Q: The target is a GGDEF domain-containing protein from Bacillales.

Target sequence: MPFTVILVDIEFFKKVNDTYGHHNGDQLLMHVIKVCQTQLKEGMLFTRYGGEEFVLALKGRTGLEGEELANQLRRHVEARPLITTEGVISVTLSSGVAEATKATEETLYQLLNKADQALYSAKREGRNQVRVYSEIIYLTNLN

Starting nanobody, numbered sequentially along the chain: DVQLVESGGGLVQPGGSLRLSCAASESNSGPPYTAWYRQGPGEQRELVAVIVKGTVPWYADSVKGRFTISRDNAKNMVYLLMSNLRPEDTAVYYCNRSMSGPWGQGTQVTVSS

Modelled complex:
């Protein structure tokens, strides 16, 4: 049975706190959580992983299905700004996706590290996008 | 990369009407919303109205029932129709699609008896 994790980051969250204060930053976090939760199905775990990072755990889902979901979340968050009396606050998401394979028997920690590498690529390559960890990259490093 | 240009301001008497226009250089690209803000002399900029694609417009309490925001996608325009204007509505009005600017020059609305 495939198992996929998605590591999600809210882009430029510090700027929201710096511009609109902690209260509006907290409201934005709750807003993003609510928007993402409307897109989840039974058996999907969604939890906060850090200050502006979230993790999804998808039992029985492939990396392709994880990429599809991550892009769905990204589009919905981008389309739904938070409106406050101080102004309109909009953010985007970047995500890294990794699938555990039966052949490797990875720990959750190792899988999350792969998702984090993919997330780092998404951020370096322009943000507001989803990257999937590639086993091809891993194989080329085994020379 | 969206360039927004405000126009339609002017001098009106209390109770009068104006329609402000917000022109974008590119059609429907960028963020899914357009917002009108205003800033009076010596005041902080305040949010007035927001139109978000696929939702009902949002209005500040001070302008509800008097102002209407609308969008014409064919012309790549967003409008703010201001009715029953009051001296308190005197400000420079800005349209914006970004939290961080840059802000345009705005359009001055002056309501004076």
């Amino acid at each position: 049975m495939p198992f996929t994790v998605i590591l999600v980051d809210i882009e430029f969250f510090k700027k929201v706190n710096d511009t609109y204060g902690h209260h509006n930053g907290d409201q934005l976090l709750m807003h993003v959580i609510k928007v993402c939760q409307t897109q989840l199905k039974e058996g999907m775990l969604f939890t906060r992983y850090g200050g502006e990072e979230f993790v999804l755990a998808l039992k029985g889902r492939t990396g392709l299905e994880g990429e599809e979901l991550a892009n769905q979340l990204r589009r919905h968050v981008e389309a739904r700004p938070l409106i406050t009396t101080e102004g309109v606050i909009s953010v985007t998401l970047s995500s890294g996706v990794a699938e555990a394979t039966k052949a490797t028997e990875e720990t959750l920690y190792q899988l999350l590290n792969k998702a984090d590498q993919a997330l780092y690529s998404a951020k370096r390559e322009g943000r507001n996008q989803v990257r999937v960890y590639s086993e091809i990259i891993y194989l080329t490093n085994l020379n | 990369d969206v360039q927004l240009v405000e126009s339609g301001g002017g001098l009106v008497q209390p109770g009068g009407s104006l329609r402000l226009s917000c022109a974008a250089s590119e059609s429907n690209s960028g963020p899914p919303y357009t917002a009108w803000y205003r800033q009076g002399p010596g005041e902080q900029r305040e949010l007035v109205a927001v139109i978000v694609k696929g939702t009902v417009p949002w209005y500040a309490d001070s302008v509800k029932g008097r102002f209407t925001i609308s969008r014409d996608n064919a012309k790549n325009m967003v409008y703010l129709l201001m009715s029953n204007l009051r001296p308190e509505d005197t400000a420079v009005y800005y349209c914006n699609r970004s939290m961080s600017g840059p802000w345009g020059q705005g359009t001055q609305v002056t309501v004076s008896s």

A: The structures are computed rather than measured, so every effect on binding is a prediction.

Q: The binder's Tyr33, in CDR1, rests against the target's Pro81 and Val88. Does Tyr33Phe improve binding, or is it a liability?

A: It's predicted to be a liability, so the starting design remains the baseline. Phe33 still touches both target residues. The missing hydroxyl presumably contributes something, but the contacts don't show what.

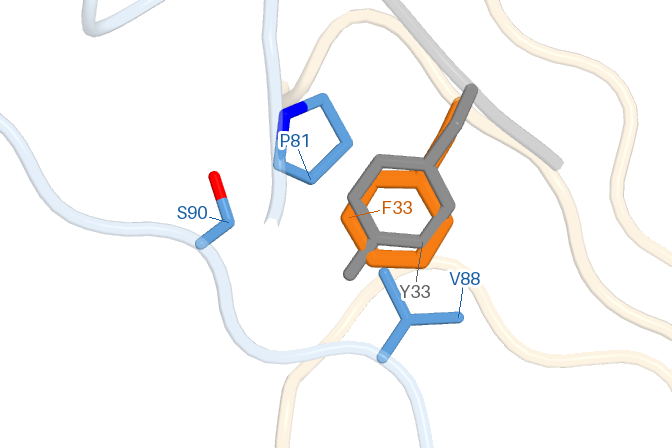
Tyr33Phe is shown with the target's Pro81, Val88 and Ser90, with the old side chain in gray, the new one in orange and target residues in blue. Here and below, any dashes link polar atoms that lie close in one sampled model; the text counts only contacts that most of the models share.

Q: Tyr33Glu puts an acid in place of that ring beside the target's Pro81 and Val88. Is my colleague right that this variant binds more poorly than the baseline?

A: Yes, predicted binding is far poorer, and no reliable binding arrangement emerges. A likely reason is that glutamate gives up the ring's broad surface and brings a charge next to nonpolar side chains.

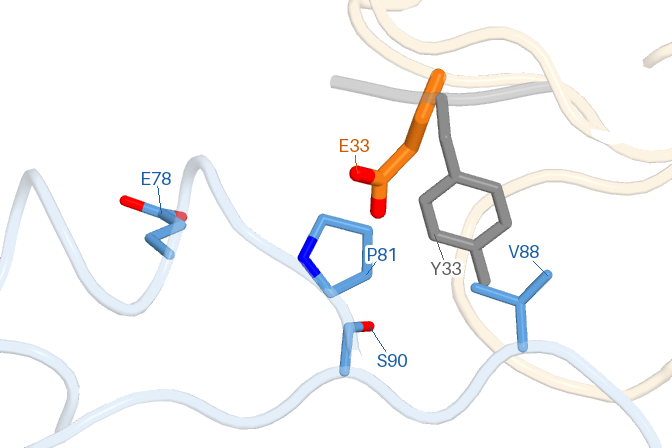
Tyr33Glu is overlaid on the earlier design's pose, beside the target's Glu78, Pro81, Val88 and Ser90.

Q: In the binder's CDR3, Met99 lies against the target's Val16, Tyr20 and Ile89. Does Met99Ser make the binder less effective?

A: Yes, it's modelled as less effective. Ser99 forms hydrogen bonds to the target's Tyr20 and the backbone of Val88, but methionine's packing is gone. The new bonds apparently cannot make up for losing all of that nonpolar contact.

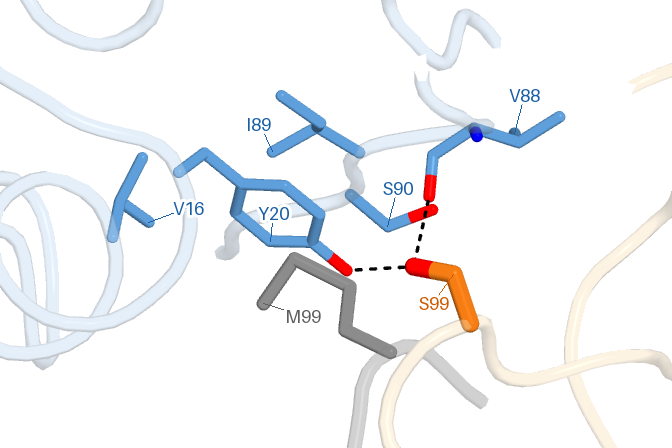
Met99Ser is shown with the target's Val16, Tyr20, Val88, Ile89 and Ser90.

Q: The binder's Val50, in CDR2, touches the target's Ile83 and Val88. Compared with the baseline, does the Val50Tyr version have improved binding?

A: No, computed binding declines sharply, and the binder can't be placed on the target with confidence. Tyrosine may be too bulky for the space that valine fills against those two side chains.

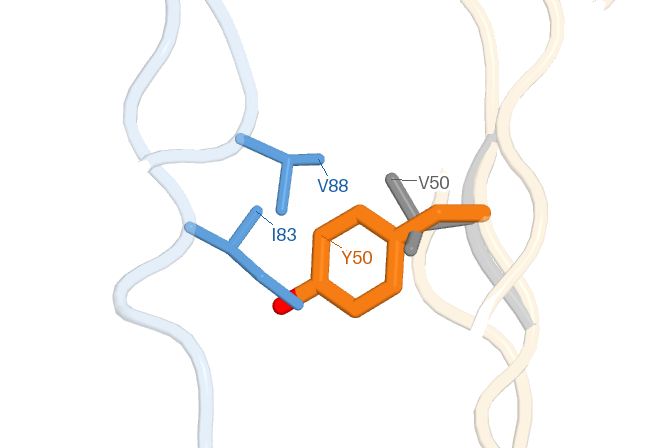
Val50Tyr is overlaid on the earlier design's pose, next to the target's Ile83 and Val88.

Q: What would you anticipate from Val50Thr, an edit to the same valine facing the target's Ile83 and Val88?

A: A large decline in predicted binding, again without a trustworthy model of the complex. Threonine has nearly valine's shape but swaps a methyl for a hydroxyl, which is costly to bury without a partner. Together, the two edits suggest that this spot needs a side chain that is both compact and nonpolar.

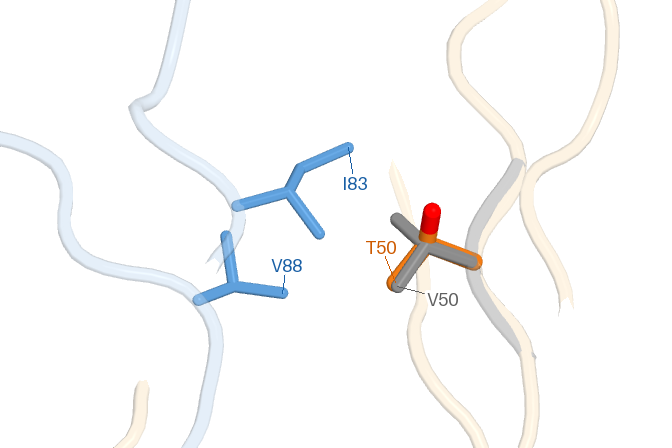
Val50Thr is superimposed on the earlier design's pose, with the target's Ile83 and Val88.

Q: Also in the binder's CDR2, Trp58 leans on the target's Ile83. Does Trp58Leu help binding, or is it a liability?

A: It's a serious liability in the prediction, which leaves the binder's position uncertain. Leucine is hydrophobic too, so the size and flat face of tryptophan probably matter for covering Ile83.

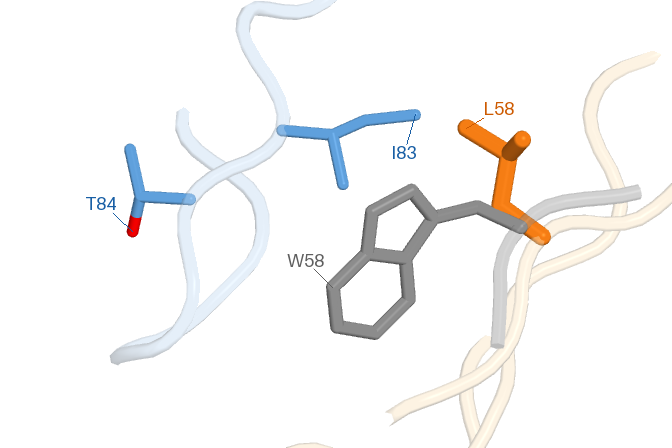
Trp58Leu is shown beside the target's Ile83 and Thr84.

Q: The binder's Ser100, in CDR3, only grazes the target's Lys15. My colleague thinks Ser100Phe binds more poorly than the baseline. Is that true?

A: No, it's predicted to bind more strongly, and Ser100Phe joins the baseline. Phe100 settles against the target's Phe12, Lys15, Val16 and Thr19, while the binder's Tyr33 gains contact with the target's Ser90. The ring likely helps by covering a largely nonpolar patch, on a helix and the neighboring loop, that serine is too small to reach across.

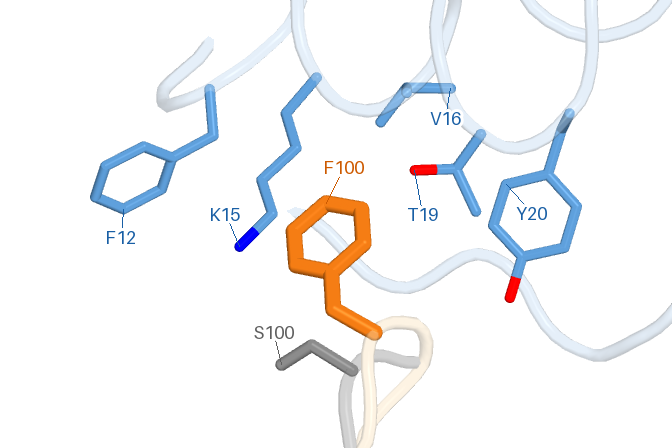
Ser100Phe is shown with the target's Phe12, Lys15, Val16, Thr19 and Tyr20.

Q: Val52, in the binder's CDR2, sits against the target's Pro81. Does Val52Phe render the new baseline less effective at binding?

A: Yes, much less effective, according to the prediction. Phe52 keeps Pro81 and also reaches the target's Ile83, and the binder's Leu47 gains a backbone-to-backbone hydrogen bond with the target's Thr85. However, the binder's Val50 loses its hold on Ile83. The larger ring may be disturbing a neighbor's fit, so added contacts need not mean a better interface.

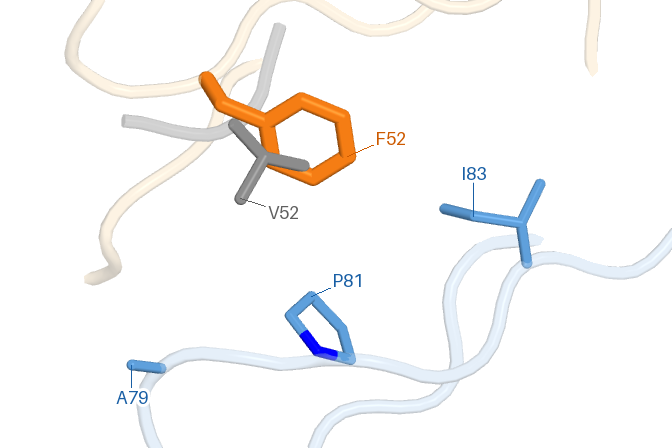
Val52Phe is shown near the target's Ala79, Pro81 and Ile83.

Q: The binder's Tyr33 now touches the target's Pro81, Val88 and Ser90. Does the Tyr33Val version bind better than the baseline?

A: No, modelled binding falls steeply. Val33 keeps Pro81 and Val88 but not Ser90. The binder's CDR3 contacts shift too: Met99 trades the target's Val16 and Ser90 for Glu86 and Gly87, and Phe100 picks up the target's Tyr20. A short side chain at position 33 may let the binder settle into a less favorable position.

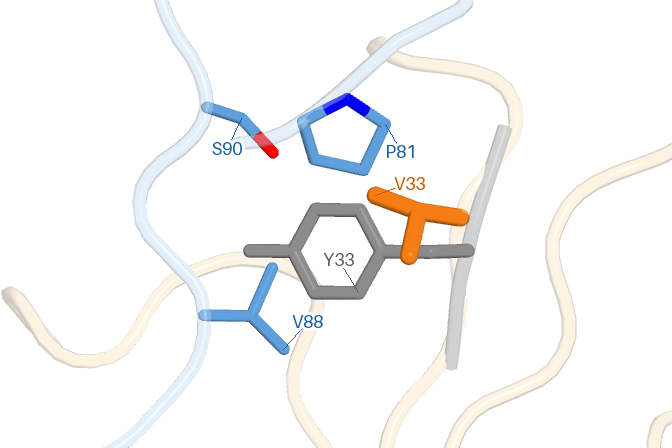
Tyr33Val is shown with the target's Pro81, Val88 and Ser90.

Q: The binder's Phe100 covers the target's Phe12, Lys15, Val16 and Thr19. What outcome would you expect from Phe100Leu?

A: A decline is expected. Of those residues, Leu100 touches only Lys15, and the binder's Met99 loses contact with the target's Ser90. Being nonpolar seems insufficient here without the ring's breadth.

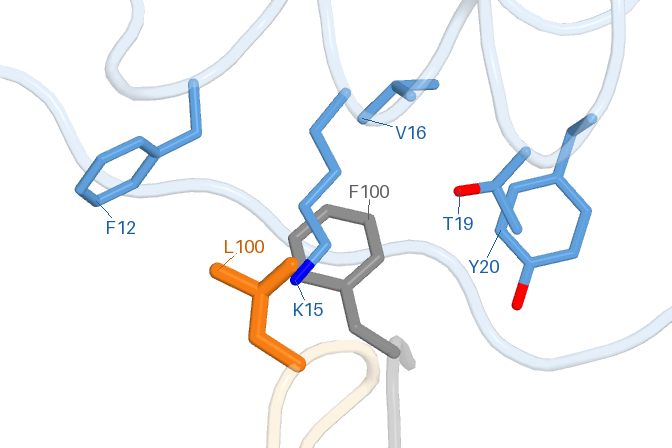
Phe100Leu is shown beside the target's Phe12, Lys15, Val16, Thr19 and Tyr20.

Q: Phe100Gln replaces that ring on the target's Phe12, Lys15, Val16 and Thr19 with an amide. Is this step an improvement or a liability?

A: A predicted liability. Gln100 retains just Lys15. The binder's Tyr33 and Met99 both lose the target's Ser90, and Met99's backbone no longer hydrogen-bonds to the target's Tyr20. A flexible, polar side chain probably covers this patch poorly and gives the loop less support.

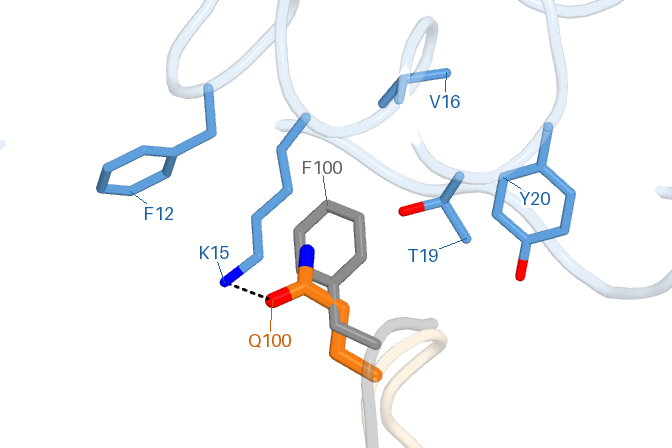
Phe100Gln is shown with the target's Phe12, Lys15, Val16, Thr19 and Tyr20.

Q: Tyr33Gly removes the binder side chain that meets the target's Pro81, Val88 and Ser90. Does it bind more poorly than the baseline, as my colleague suspects?

A: Yes, the prediction backs your colleague by a wide margin, and no dependable complex emerges. Glycine has no side chain to offer those residues, and its flexibility may also loosen CDR1.

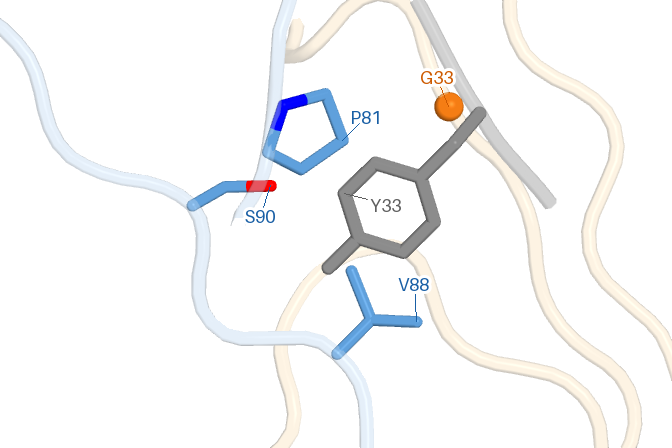
Tyr33Gly is shown near the target's Pro81, Val88 and Ser90.

Q: Does Tyr33Leu, which changes the same tyrosine lying on the target's Pro81, Val88 and Ser90, make the binder less effective?

A: Yes, it's computed to be far less effective, with no clear way of sitting on the target. Phenylalanine's penalty on the starting design is milder than those of the non-aromatic replacements, which suggests that a flat ring matters here.

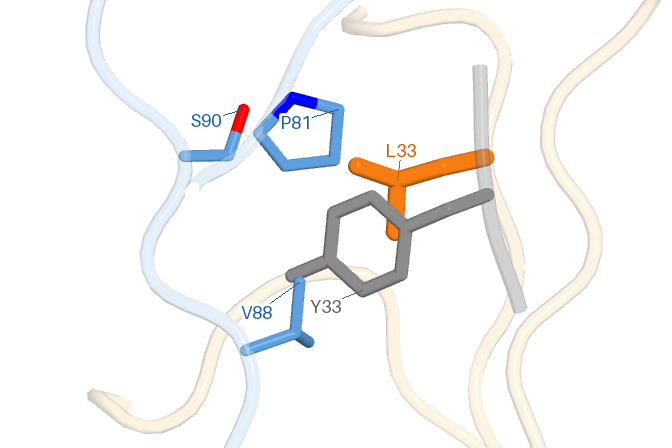
Tyr33Leu is shown with the target's Pro81, Val88 and Ser90.

Q: Phe100Lys puts a positive charge where the binder's ring meets the target's Phe12, Lys15, Val16 and Thr19. Is binding improved over the baseline?

A: No, predicted binding drops greatly. Lys100 hardly brushes Lys15, and the binder's Met99 loses the target's Ser90. Beyond the lost packing, repulsion between the two lysines could explain why this edit costs more than leucine or glutamine.

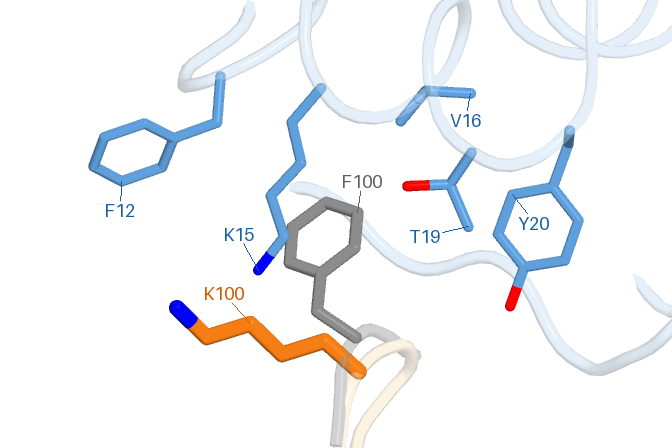
Phe100Lys is shown beside the target's Phe12, Lys15, Val16, Thr19 and Tyr20.

Q: The binder's Met99 contacts the target's Val16, Tyr20, Ile89 and Ser90, and its backbone hydrogen-bonds to Tyr20. What would you anticipate from Met99Thr?

A: An improvement in predicted binding, so Met99Thr is carried into the baseline. Thr99 gives up packing against Val16 and Ser90 but still rests on Tyr20 and Ile89. It keeps the backbone bond to Tyr20 and adds a hydrogen bond to the backbone of Ser90. Threonine plausibly supplies a hydroxyl while its methyl preserves packing that serine cannot. The serine variant lacks Phe100, though, so that comparison is imperfect.

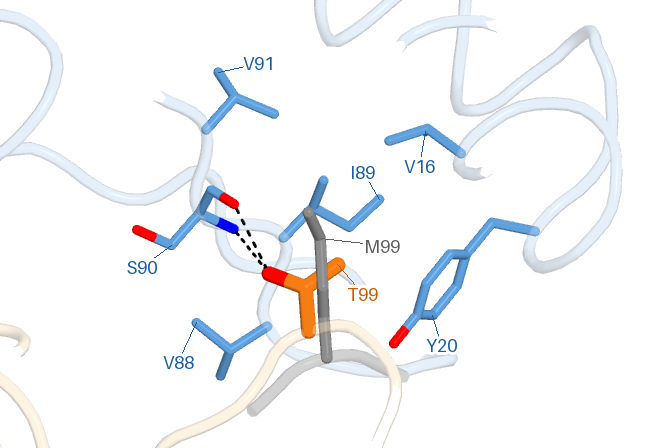
Met99Thr is shown with the target's Val16, Tyr20, Val88, Ile89, Ser90 and Val91.

Q: With Thr99 in place, the binder's Tyr33 still touches the target's Pro81, Val88 and Ser90. On this baseline, does Tyr33Leu improve binding, or is it a liability?

A: It's again a major predicted liability. Here Leu33 does reach Pro81 and Val88, but it misses Ser90. The change in CDR3 apparently doesn't relieve the need for tyrosine's shape and reach.

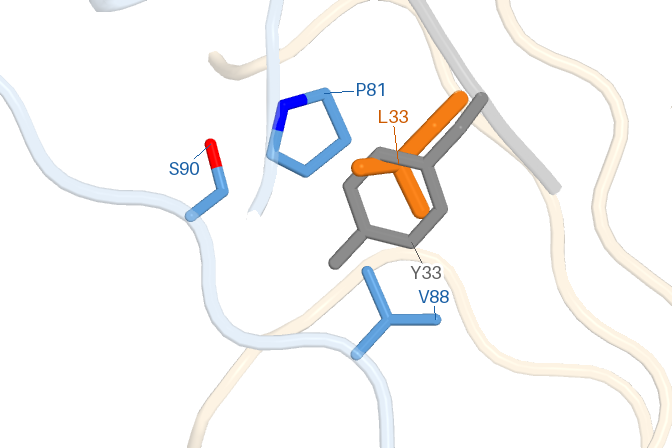
Tyr33Leu is shown beside the target's Pro81, Val88 and Ser90.

Q: Which design comes out best overall?

A: The one carrying Ser100Phe and Met99Thr. It's predicted to bind far better than the starting design, and its modelled interface is moderately confident.

Final sequence: DVQLVESGGGLVQPGGSLRLSCAASESNSGPPYTAWYRQGPGEQRELVAVIVKGTVPWYADSVKGRFTISRDNAKNMVYLLMSNLRPEDTAVYYCNRSTFGPWGQGTQVTVSS

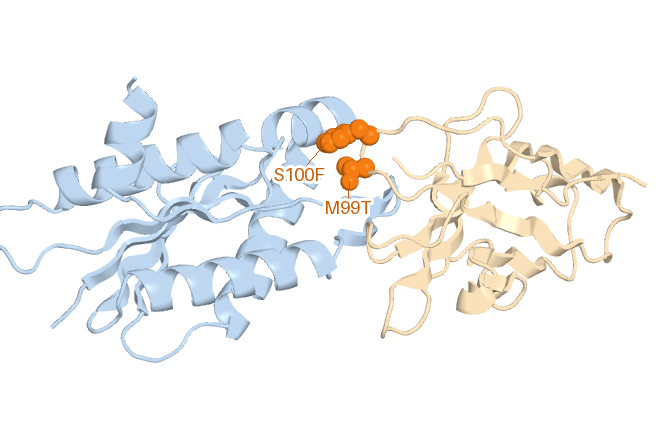
The whole final complex is shown with the target in pale blue, the binder in pale orange and the side chains changed by Met99Thr and Ser100Phe as orange spheres.

Q: What does this target want from a binder?

A: The predictions favor closely fitted, mostly nonpolar contact across two patches. On the first, around the target's Pro81, Ile83 and Val88, they favor the binder's Tyr33 with both its ring and hydroxyl, compact valines at 50 and 52, and the broad Trp58. The binder's Pro32 also touches the target's Ala79, and its framework residues Tyr37 and Leu47 meet the target's Gly87 and Val88, though no step tests their importance.

On the second patch, around the target's helix from Lys15 to Tyr20, they favor an aromatic ring at binder position 100 to span the target's Phe12, Lys15, Val16 and Thr19. Next to it, they favor threonine at binder position 99, combining hydrogen bonds with packing against the target's Tyr20 and Ile89.

In the binder, the predictions argue against charged replacements such as Glu33 or Lys100, aromatic bulk at 50 or 52, a hydroxyl at 50, and giving up all packing at 99. They also argue against treating hydrophobic residues as interchangeable, since leucine falls short of the rings at 33, 58 and 100.